# Editing a minibinder against a Streptomyces M60 metallopeptidase

The target was an M60 family metallopeptidase from an unclassified Streptomyces, possibly a single domain of it.

Target sequence: MHQQFAYRPAGLTEVSVNIYSLAAQRIFGQTSNLLTVNTTTGLNWFQTALPKLGTPGLSFATSFGAYEKLVSLRQLELAFGTGIWPRLHRLIREENPQSDWQTQDALRWSNFATYTSRISGYDLTDFYVDKWAYPIDADGKAALAALNLPTPPVDPSTLTD

Starting minibinder: HDDDDDDDELLRNLTPEQLVDRVMRIQPDGDSDEVWFYRGQLVSIFYQKGFTERDIIRLFKSR

This is the structural model for those sequences.
Amino acid sequence: MHQQFAYRPAGLTEVSVNIYSLAAQRIFGQTSNLLTVNTTTGLNWFQTALPKLGTPGLSFATSFGAYEKLVSLRQLELAFGTGIWPRLHRLIREENPQSDWQTQDALRWSNFATYTSRISGYDLTDFYVDKWAYPIDADGKAALAALNLPTPPVDPSTLTD
Amino acid sequence: HDDDDDDDELLRNLTPEQLVDRVMRIQPDGDSDEVWFYRGQLVSIFYQKGFTERDIIRLFKSR
Repeated sequence: MHQQFAYRPAGLTEVSVNIYSLAAQRIFGQTSNLLTVNTTTGLNWFQTALPKLGTPGLSFATSFGAYEKLVSLRQLELAFGTGIWPRLHRLIREENPQSDWQTQDALRWSNFATYTSRISGYDLTDFYVDKWAYPIDADGKAALAALNLPTPPVDPSTLTD
Repeated sequence: HDDDDDDDELLRNLTPEQLVDRVMRIQPDGDSDEVWFYRGQLVSIFYQKGFTERDIIRLFKSR
């Protein structure tokens, strides 16, 4: 049974469930699944994903497997702490951003990006758009710019466990 | 409802102590992905209640 944040973009549904699985691993003292070595490539999921970031033609939806997509969420934790998730849930609950999962997925992507930028205090446009190629549309990019937040002091897309 | 959030309502009604008890009742067949999936579901409910990862760790250590 999946547990999901309200108004989560469809492309993050399974990925966001797995970020909670990683938290459970930390709570119980288990090694992160992101550090598991893929026997075909000899690489863990950070090593698999990071060389792709920022390359021409990159698409979050089609260029990454599920564990690679999960690296993007882990990088937010590494940069800003795991407190980002309860704060995100509270912000979504308090603001109740009405967005239909079937017809307004682009708005859900934009809201995820703007809420996490507000919570972190930093403009995450480069991280989401330029590095990971999240499907943030023109309205979402404008919403991020309108926050007038500074760039992060450390590029989260460089972080690994 | 057409929204995937309906299952959270049942779990959000549990107290933190009941949630800890649910996590402790998960019987692993080792470190399978299914076990971590179920434990992660309960962690998400803690987050929805406003607990941080540190708060959750404290709850488990207090038992």

All structures and binding effects described here were computed, not measured.

## Design 1: R39V

In essence, R39V pushed predicted binding downward. Arg39, in the binder's third helix, had rested against the target's Phe28, and with valine there the complex could not be modelled reliably. Arginine's long side chain can lie across an aromatic ring, whereas valine probably fell short and is also less suited to a helix. The starting sequence remained the working design.

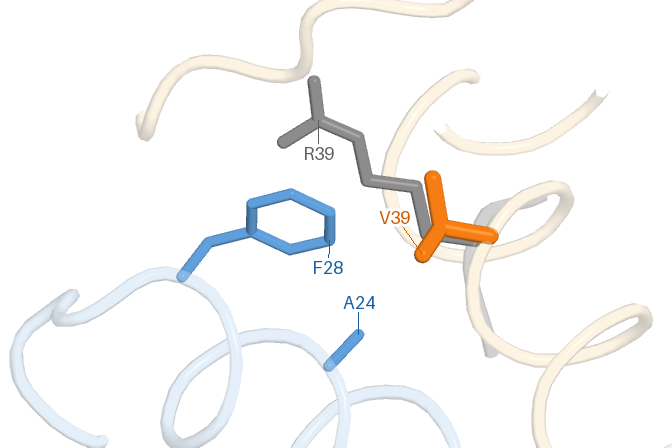
R39V near the target's Ala24 and Phe28, with the old side chain in gray, the new one in orange and target residues in blue. These views use one predicted model apiece and draw its polar contacts as dashes; some don't hold up in repeat predictions, and the text doesn't count them.

## Design 2: F60K

For F60K, the computed call was better. Phe60, in the binder's fourth helix, had lain against the target's Ile27 and Phe28, and lysine kept both contacts. Its methylene chain may have covered these hydrophobic residues while leaving the charged tip in water.

The binder's Trp36 also shifted, leaving the target's Ala24, Phe28 and Gln30 to settle against Asn18 and Ser21, with a hydrogen bond to Asn18. The gain therefore need not have arisen at position 60 alone. F60K entered the working design.

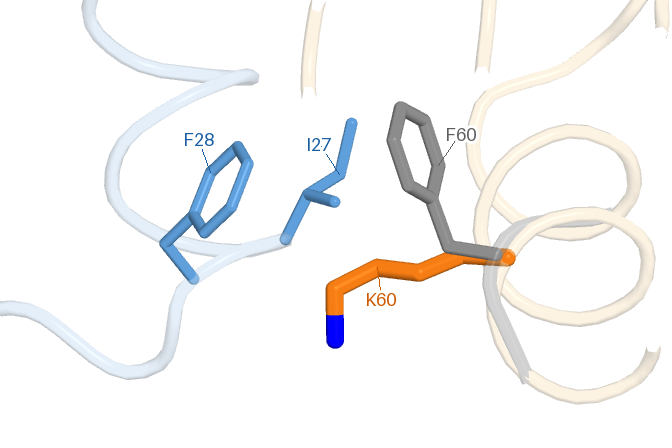
F60K beside the target's Ile27 and Phe28.

## Design 3: F37L/F51A

In the computational screen, F37L/F51A was predicted to weaken binding. The binder's Phe37, in helix 3, had grazed the target's Val17, Asn18 and Ser21, while leucine made no lasting contact. At loop position 51, alanine brushed the target's Pro86 much as phenylalanine had.

The binder's Trp36 lost its hydrogen bond to Asn18 and moved back toward Ala24 and Gln30. Removing two aromatic rings may have loosened the interface edge or the binder's own packing, but neither edit could be blamed individually. Both were discarded.

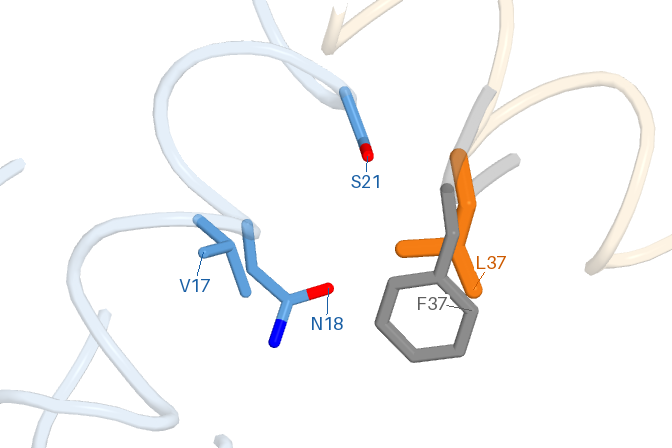
F37L with the target's Val17, Asn18 and Ser21.

## Design 4: Q48L

After Q48L, predicted affinity for the target was lower. Gln48, in binder helix 3, had leaned on the target's His89 and formed a backbone hydrogen bond with Arg93. Leucine preserved both interactions and also reached the target's Gln4, so the local contacts did not explain the loss.

A purely hydrophobic side chain may have suited these polar neighbours poorly. The binder's Trp36 also gave up Asn18 again, returning to Ala24, Phe28 and Gln30. The working design kept Gln48.

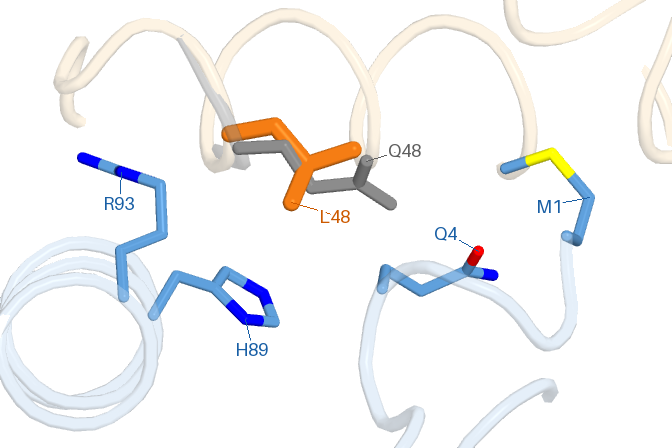
Q48L among the target's Met1, Gln4, His89 and Arg93.

## Design 5: F51L

F51L moved predicted binding essentially nowhere. Phenylalanine and leucine both made only glancing contact with the target's Pro86 from this binder loop. An aromatic ring thus seemed unnecessary here, at least when another sizeable hydrophobic group replaced it. The edit was not carried forward.

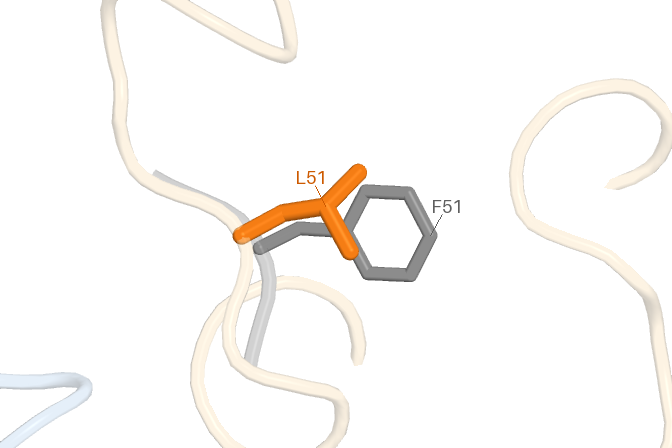
F51L, with no target residue close enough to be drawn.

## Design 6: S44H/E53A

The computed verdict on S44H/E53A was far worse. Ser44, in binder helix 3, had sat against the target's Tyr20. Glu53, in helix 4, had formed a salt bridge with the target's Arg26 and touched Ile27 and Thr82. The variant yielded no trustworthy bound arrangement.

Alanine could not supply the salt bridge, and histidine may have crowded Tyr20, but the paired edits left the cause unresolved. Neither was kept.

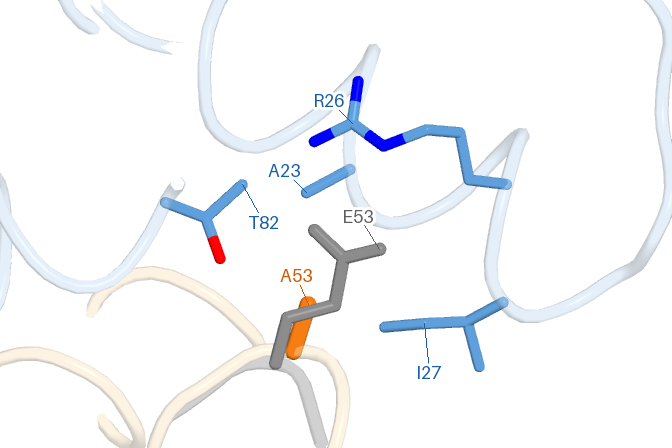
E53A near the target's Ala23, Arg26, Ile27 and Thr82.

## Design 7: Y47F

The screen predicted that Y47F would weaken binding. Tyr47, in binder helix 3, had nestled against the target's Tyr20, Trp85 and Pro86. Phenylalanine did the same, and the binder's Glu53 even gained a hydrogen bond to the target's Thr82.

These contacts did not account for the decline. The tyrosine hydroxyl may have suited a partly wet edge of this aromatic patch, although no specific partner was evident. Tyr47 stayed.

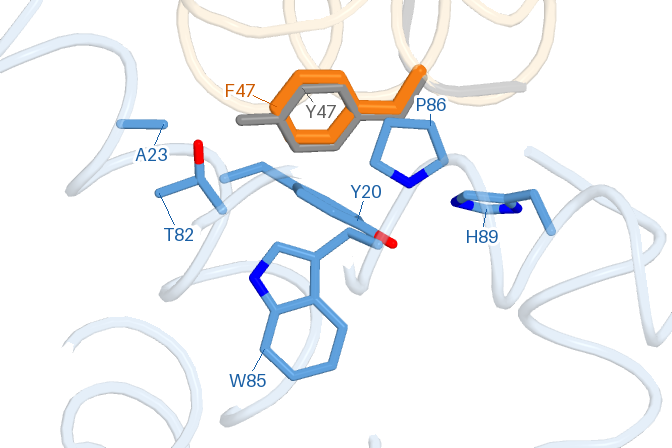
Y47F among target residues including Tyr20, Trp85 and Pro86.

## Design 8: S44T

With S44T, the modelled affinity was lower. Threonine maintained serine's contact with the target's Tyr20 and added one with Phe5, so extra contact did not ensure a better design. Threonine branches next to the backbone, which may have been awkward within the binder's helix. The working design was unchanged.

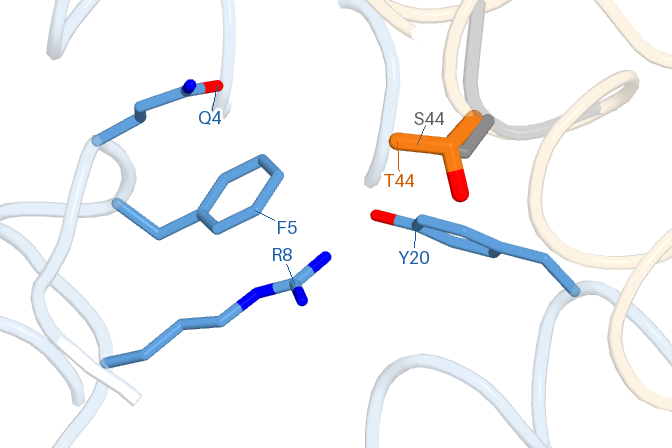
S44T with the target's Gln4, Phe5, Arg8 and Tyr20.

## Design 9: V43A

Put simply, V43A drove predicted binding sharply downward. Val43, in binder helix 3, had fitted against the target's Tyr20 and Ala24, and the alanine variant could not be placed on the target with confidence. Because alanine favors helices, the likelier cause was lost hydrophobic bulk, leaving a gap between the two proteins. Val43 was retained.

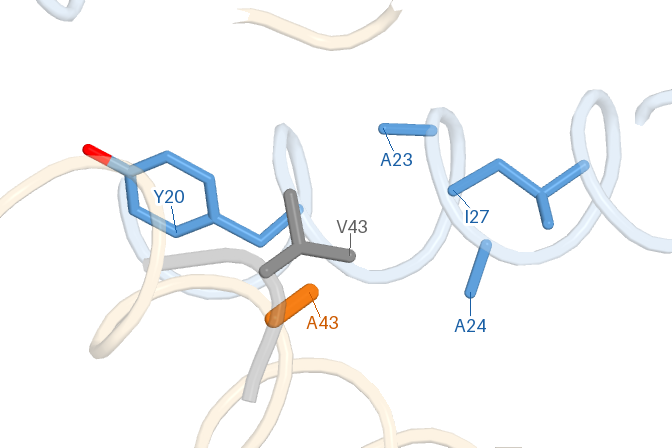
V43A facing the target's Tyr20, Ala23, Ala24 and Ile27.

## Design 10: E53R

For E53R, the predicted call was far worse. The binder's Glu53 had paired with the target's Arg26 while touching Ile27 and Thr82, and with arginine no dependable complex emerged. Charge reversal presumably turned an attraction into a repulsion. This single edit showed the position's sensitivity and suggested that losing glutamate could also have explained the S44H/E53A result. It was rejected.

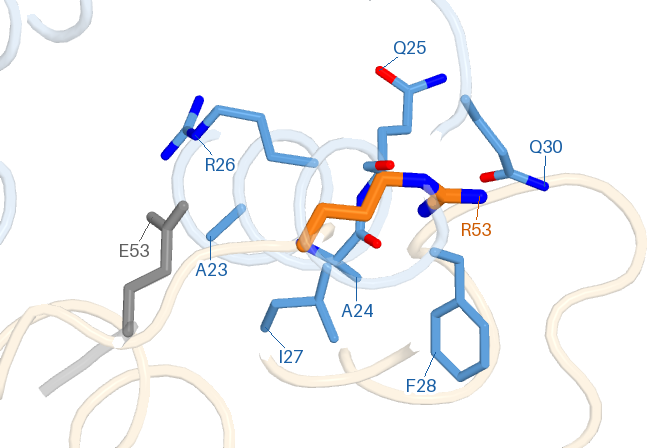
E53R laid onto the earlier design's pose, near target residues including Arg26, Ile27 and Phe28.

## Design 11: S44K

In the screen, S44K was predicted to strengthen binding. Like serine, lysine at binder position 44 contacted the target's Tyr20, and the binder's Glu53 gained a hydrogen bond to Thr82. That bond had also appeared with Y47F, so it was hardly a sufficient explanation.

Lysine favors helices more than serine or threonine does, and its flexible chain may have lain well along the tyrosine ring. Any such benefit apparently outweighed the nearby like charge of the target's Arg8. S44K joined F60K in the working design.

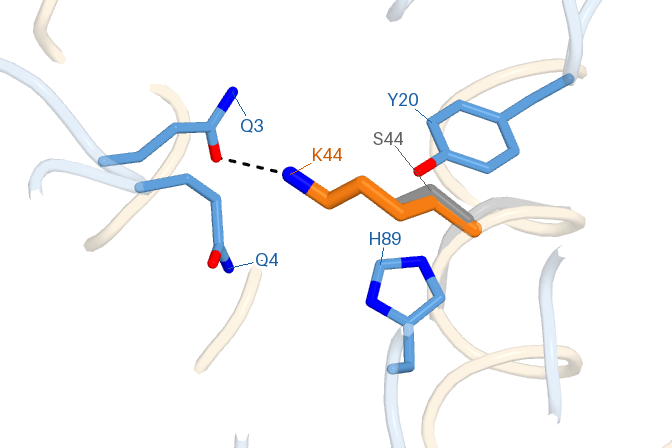
S44K with the target's Gln3, Gln4, Tyr20 and His89.

## Design 12: K60R

Following K60R, the expected affinity was lower. The binder's Lys60 by then touched only the target's Phe28, and arginine did likewise, leaving the contacts uninformative. Since both residues are positive, charge alone could not explain the preference. Lysine's slim tip may have fitted better than either a broad guanidinium group or the original phenyl ring. Lys60 remained.

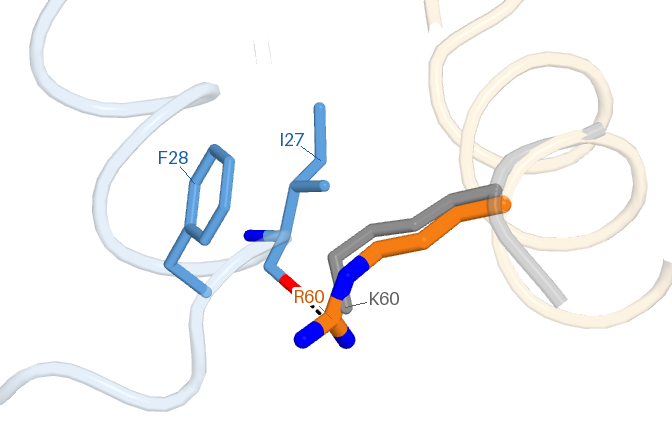
K60R beside the target's Ile27 and Phe28.

## Design 13: D5A

D5A sent predicted binding neither up nor down to any real degree. Asp5, in the binder's first helix, had skimmed the target's His2, whereas alanine skimmed Gln4. Such marginal contacts suggested that this acidic side chain contributed little. The working design kept Asp5.

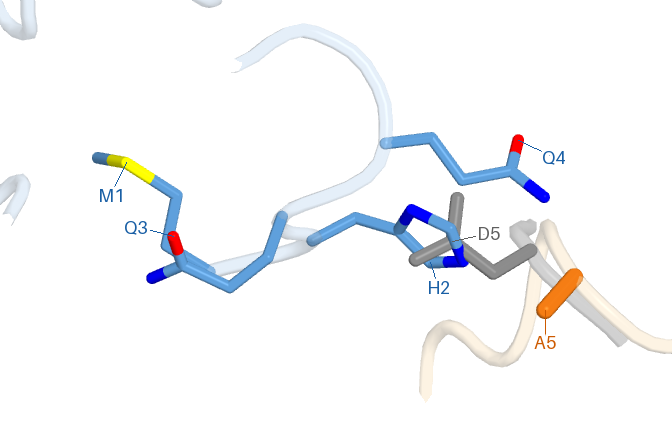
D5A near the target's Met1, His2, Gln3 and Gln4.

## Design 14: R39T/E53N

The computed call on R39T/E53N was far worse. The binder's Arg39 had covered the target's Ala24 and Phe28, while Glu53 had bridged to Arg26, touched Ile27 and hydrogen-bonded to Thr82. No convincing bound structure was obtained for the variant.

Threonine lacks arginine's reach, and asparagine lacks glutamate's length and charge. Both positions had proved sensitive to single edits, so either change might have sufficed. Both were dropped.

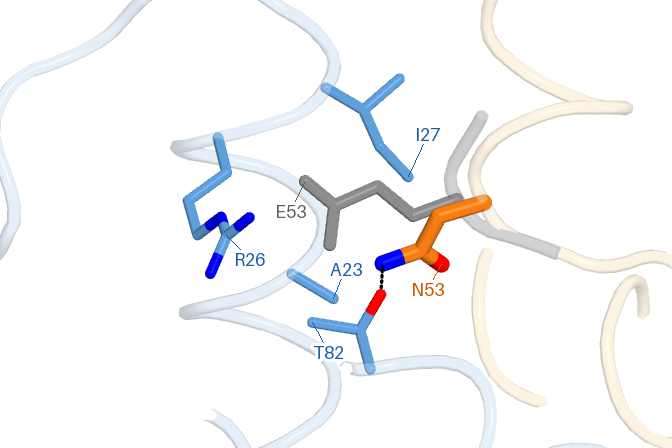
E53N near the target's Ala23, Arg26, Ile27 and Thr82.

## Design 15: D2A/W36S

The screen predicted stronger binding for D2A/W36S. Binder position 2, in the N-terminal loop, had no persistent target contact before or after. Trp36, in helix 3, had touched the target's Asn18, Ser21, Leu22, Gln25 and Asn33, with a hydrogen bond to Asn18 and a backbone one to Ser21. Serine only brushed Ser21, Ala24, Gln25 and Gln30.

The binder's Asp33 gained a hydrogen bond to the target's Asn33, while Arg39 lost contact with Ala24 and Glu53 lost its bond to Thr82. Tryptophan's shifting placement in earlier designs hinted at an uneasy fit on this largely polar surface, which serine may have relieved. Neither edit was tested alone, however, so the credit belonged to the pair. Both entered the working design.

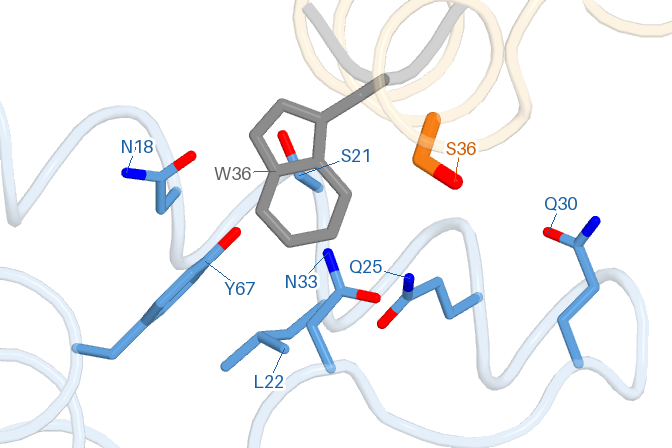
W36S among target residues including Asn18, Ser21, Gln25, Gln30 and Asn33.

## Design 16: D3E

After D3E, predicted affinity was about the same. Neither acidic residue engaged the target steadily from the binder's N-terminal loop. The hydrogen bond between the binder's Glu53 and the target's Thr82 returned without evident benefit. The edit was not adopted.

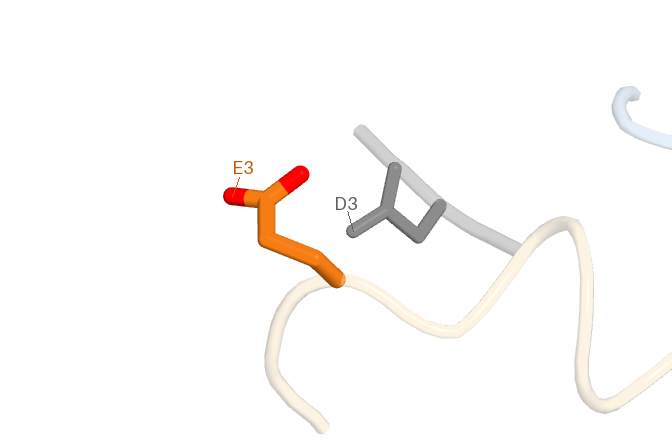
D3E with the old binder laid onto the new pose and no target residue close enough to be drawn.

## What the predictions favored

The best design overall carried D2A/W36S/S44K/F60K. It was predicted to bind far better than the starting sequence, with a confidently modelled interface.

Final sequence: HADDDDDDELLRNLTPEQLVDRVMRIQPDGDSDEVSFYRGQLVKIFYQKGFTERDIIRLKKSR

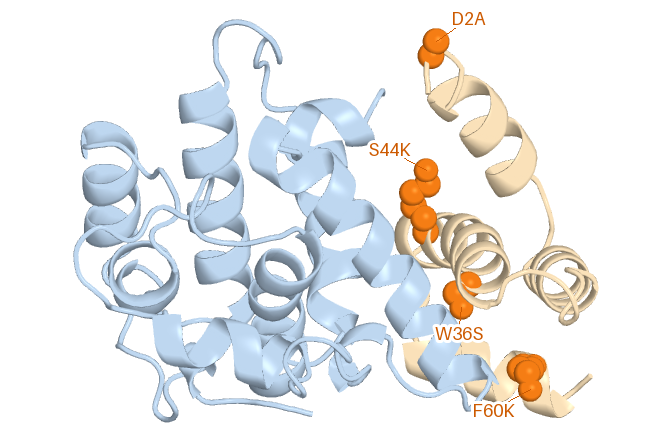
The final complex, with the target in pale blue, the binder in pale orange and side chains that differ from the start as orange spheres.

The predictions favored a binder that covered the target's hydrophobic surface from Tyr20 to Phe28 and met Arg26 with a negative charge. The most sensitive binder residues tested were Val43, supplying hydrophobic bulk against Tyr20 and Ala24, and Glu53, forming the salt bridge. Arg39 also mattered, apparently for its reach to Phe28. The binder's Val23 and Met24 against Phe28, and Ile56 and Ile57 against Ile27, added hydrophobic cover but were not varied.

Around this core, the models preferred tyrosine at binder position 47 against Tyr20, Trp85 and Pro86, polar glutamine at 48 beside His89 and Arg93, and flexible lysines at 44 and 60 against Tyr20 and Phe28. A small polar residue at 36 was favored in combination with D2A, with the binder's Asp33 bonding to the target's Asn33.

The predictions argued against shrinking Val43, removing or reversing the charge of Glu53, and placing short branched residues at 39 or 44. Even the conservative Y47F and K60R weakened predicted binding, and added contacts alone were no guide to improvement.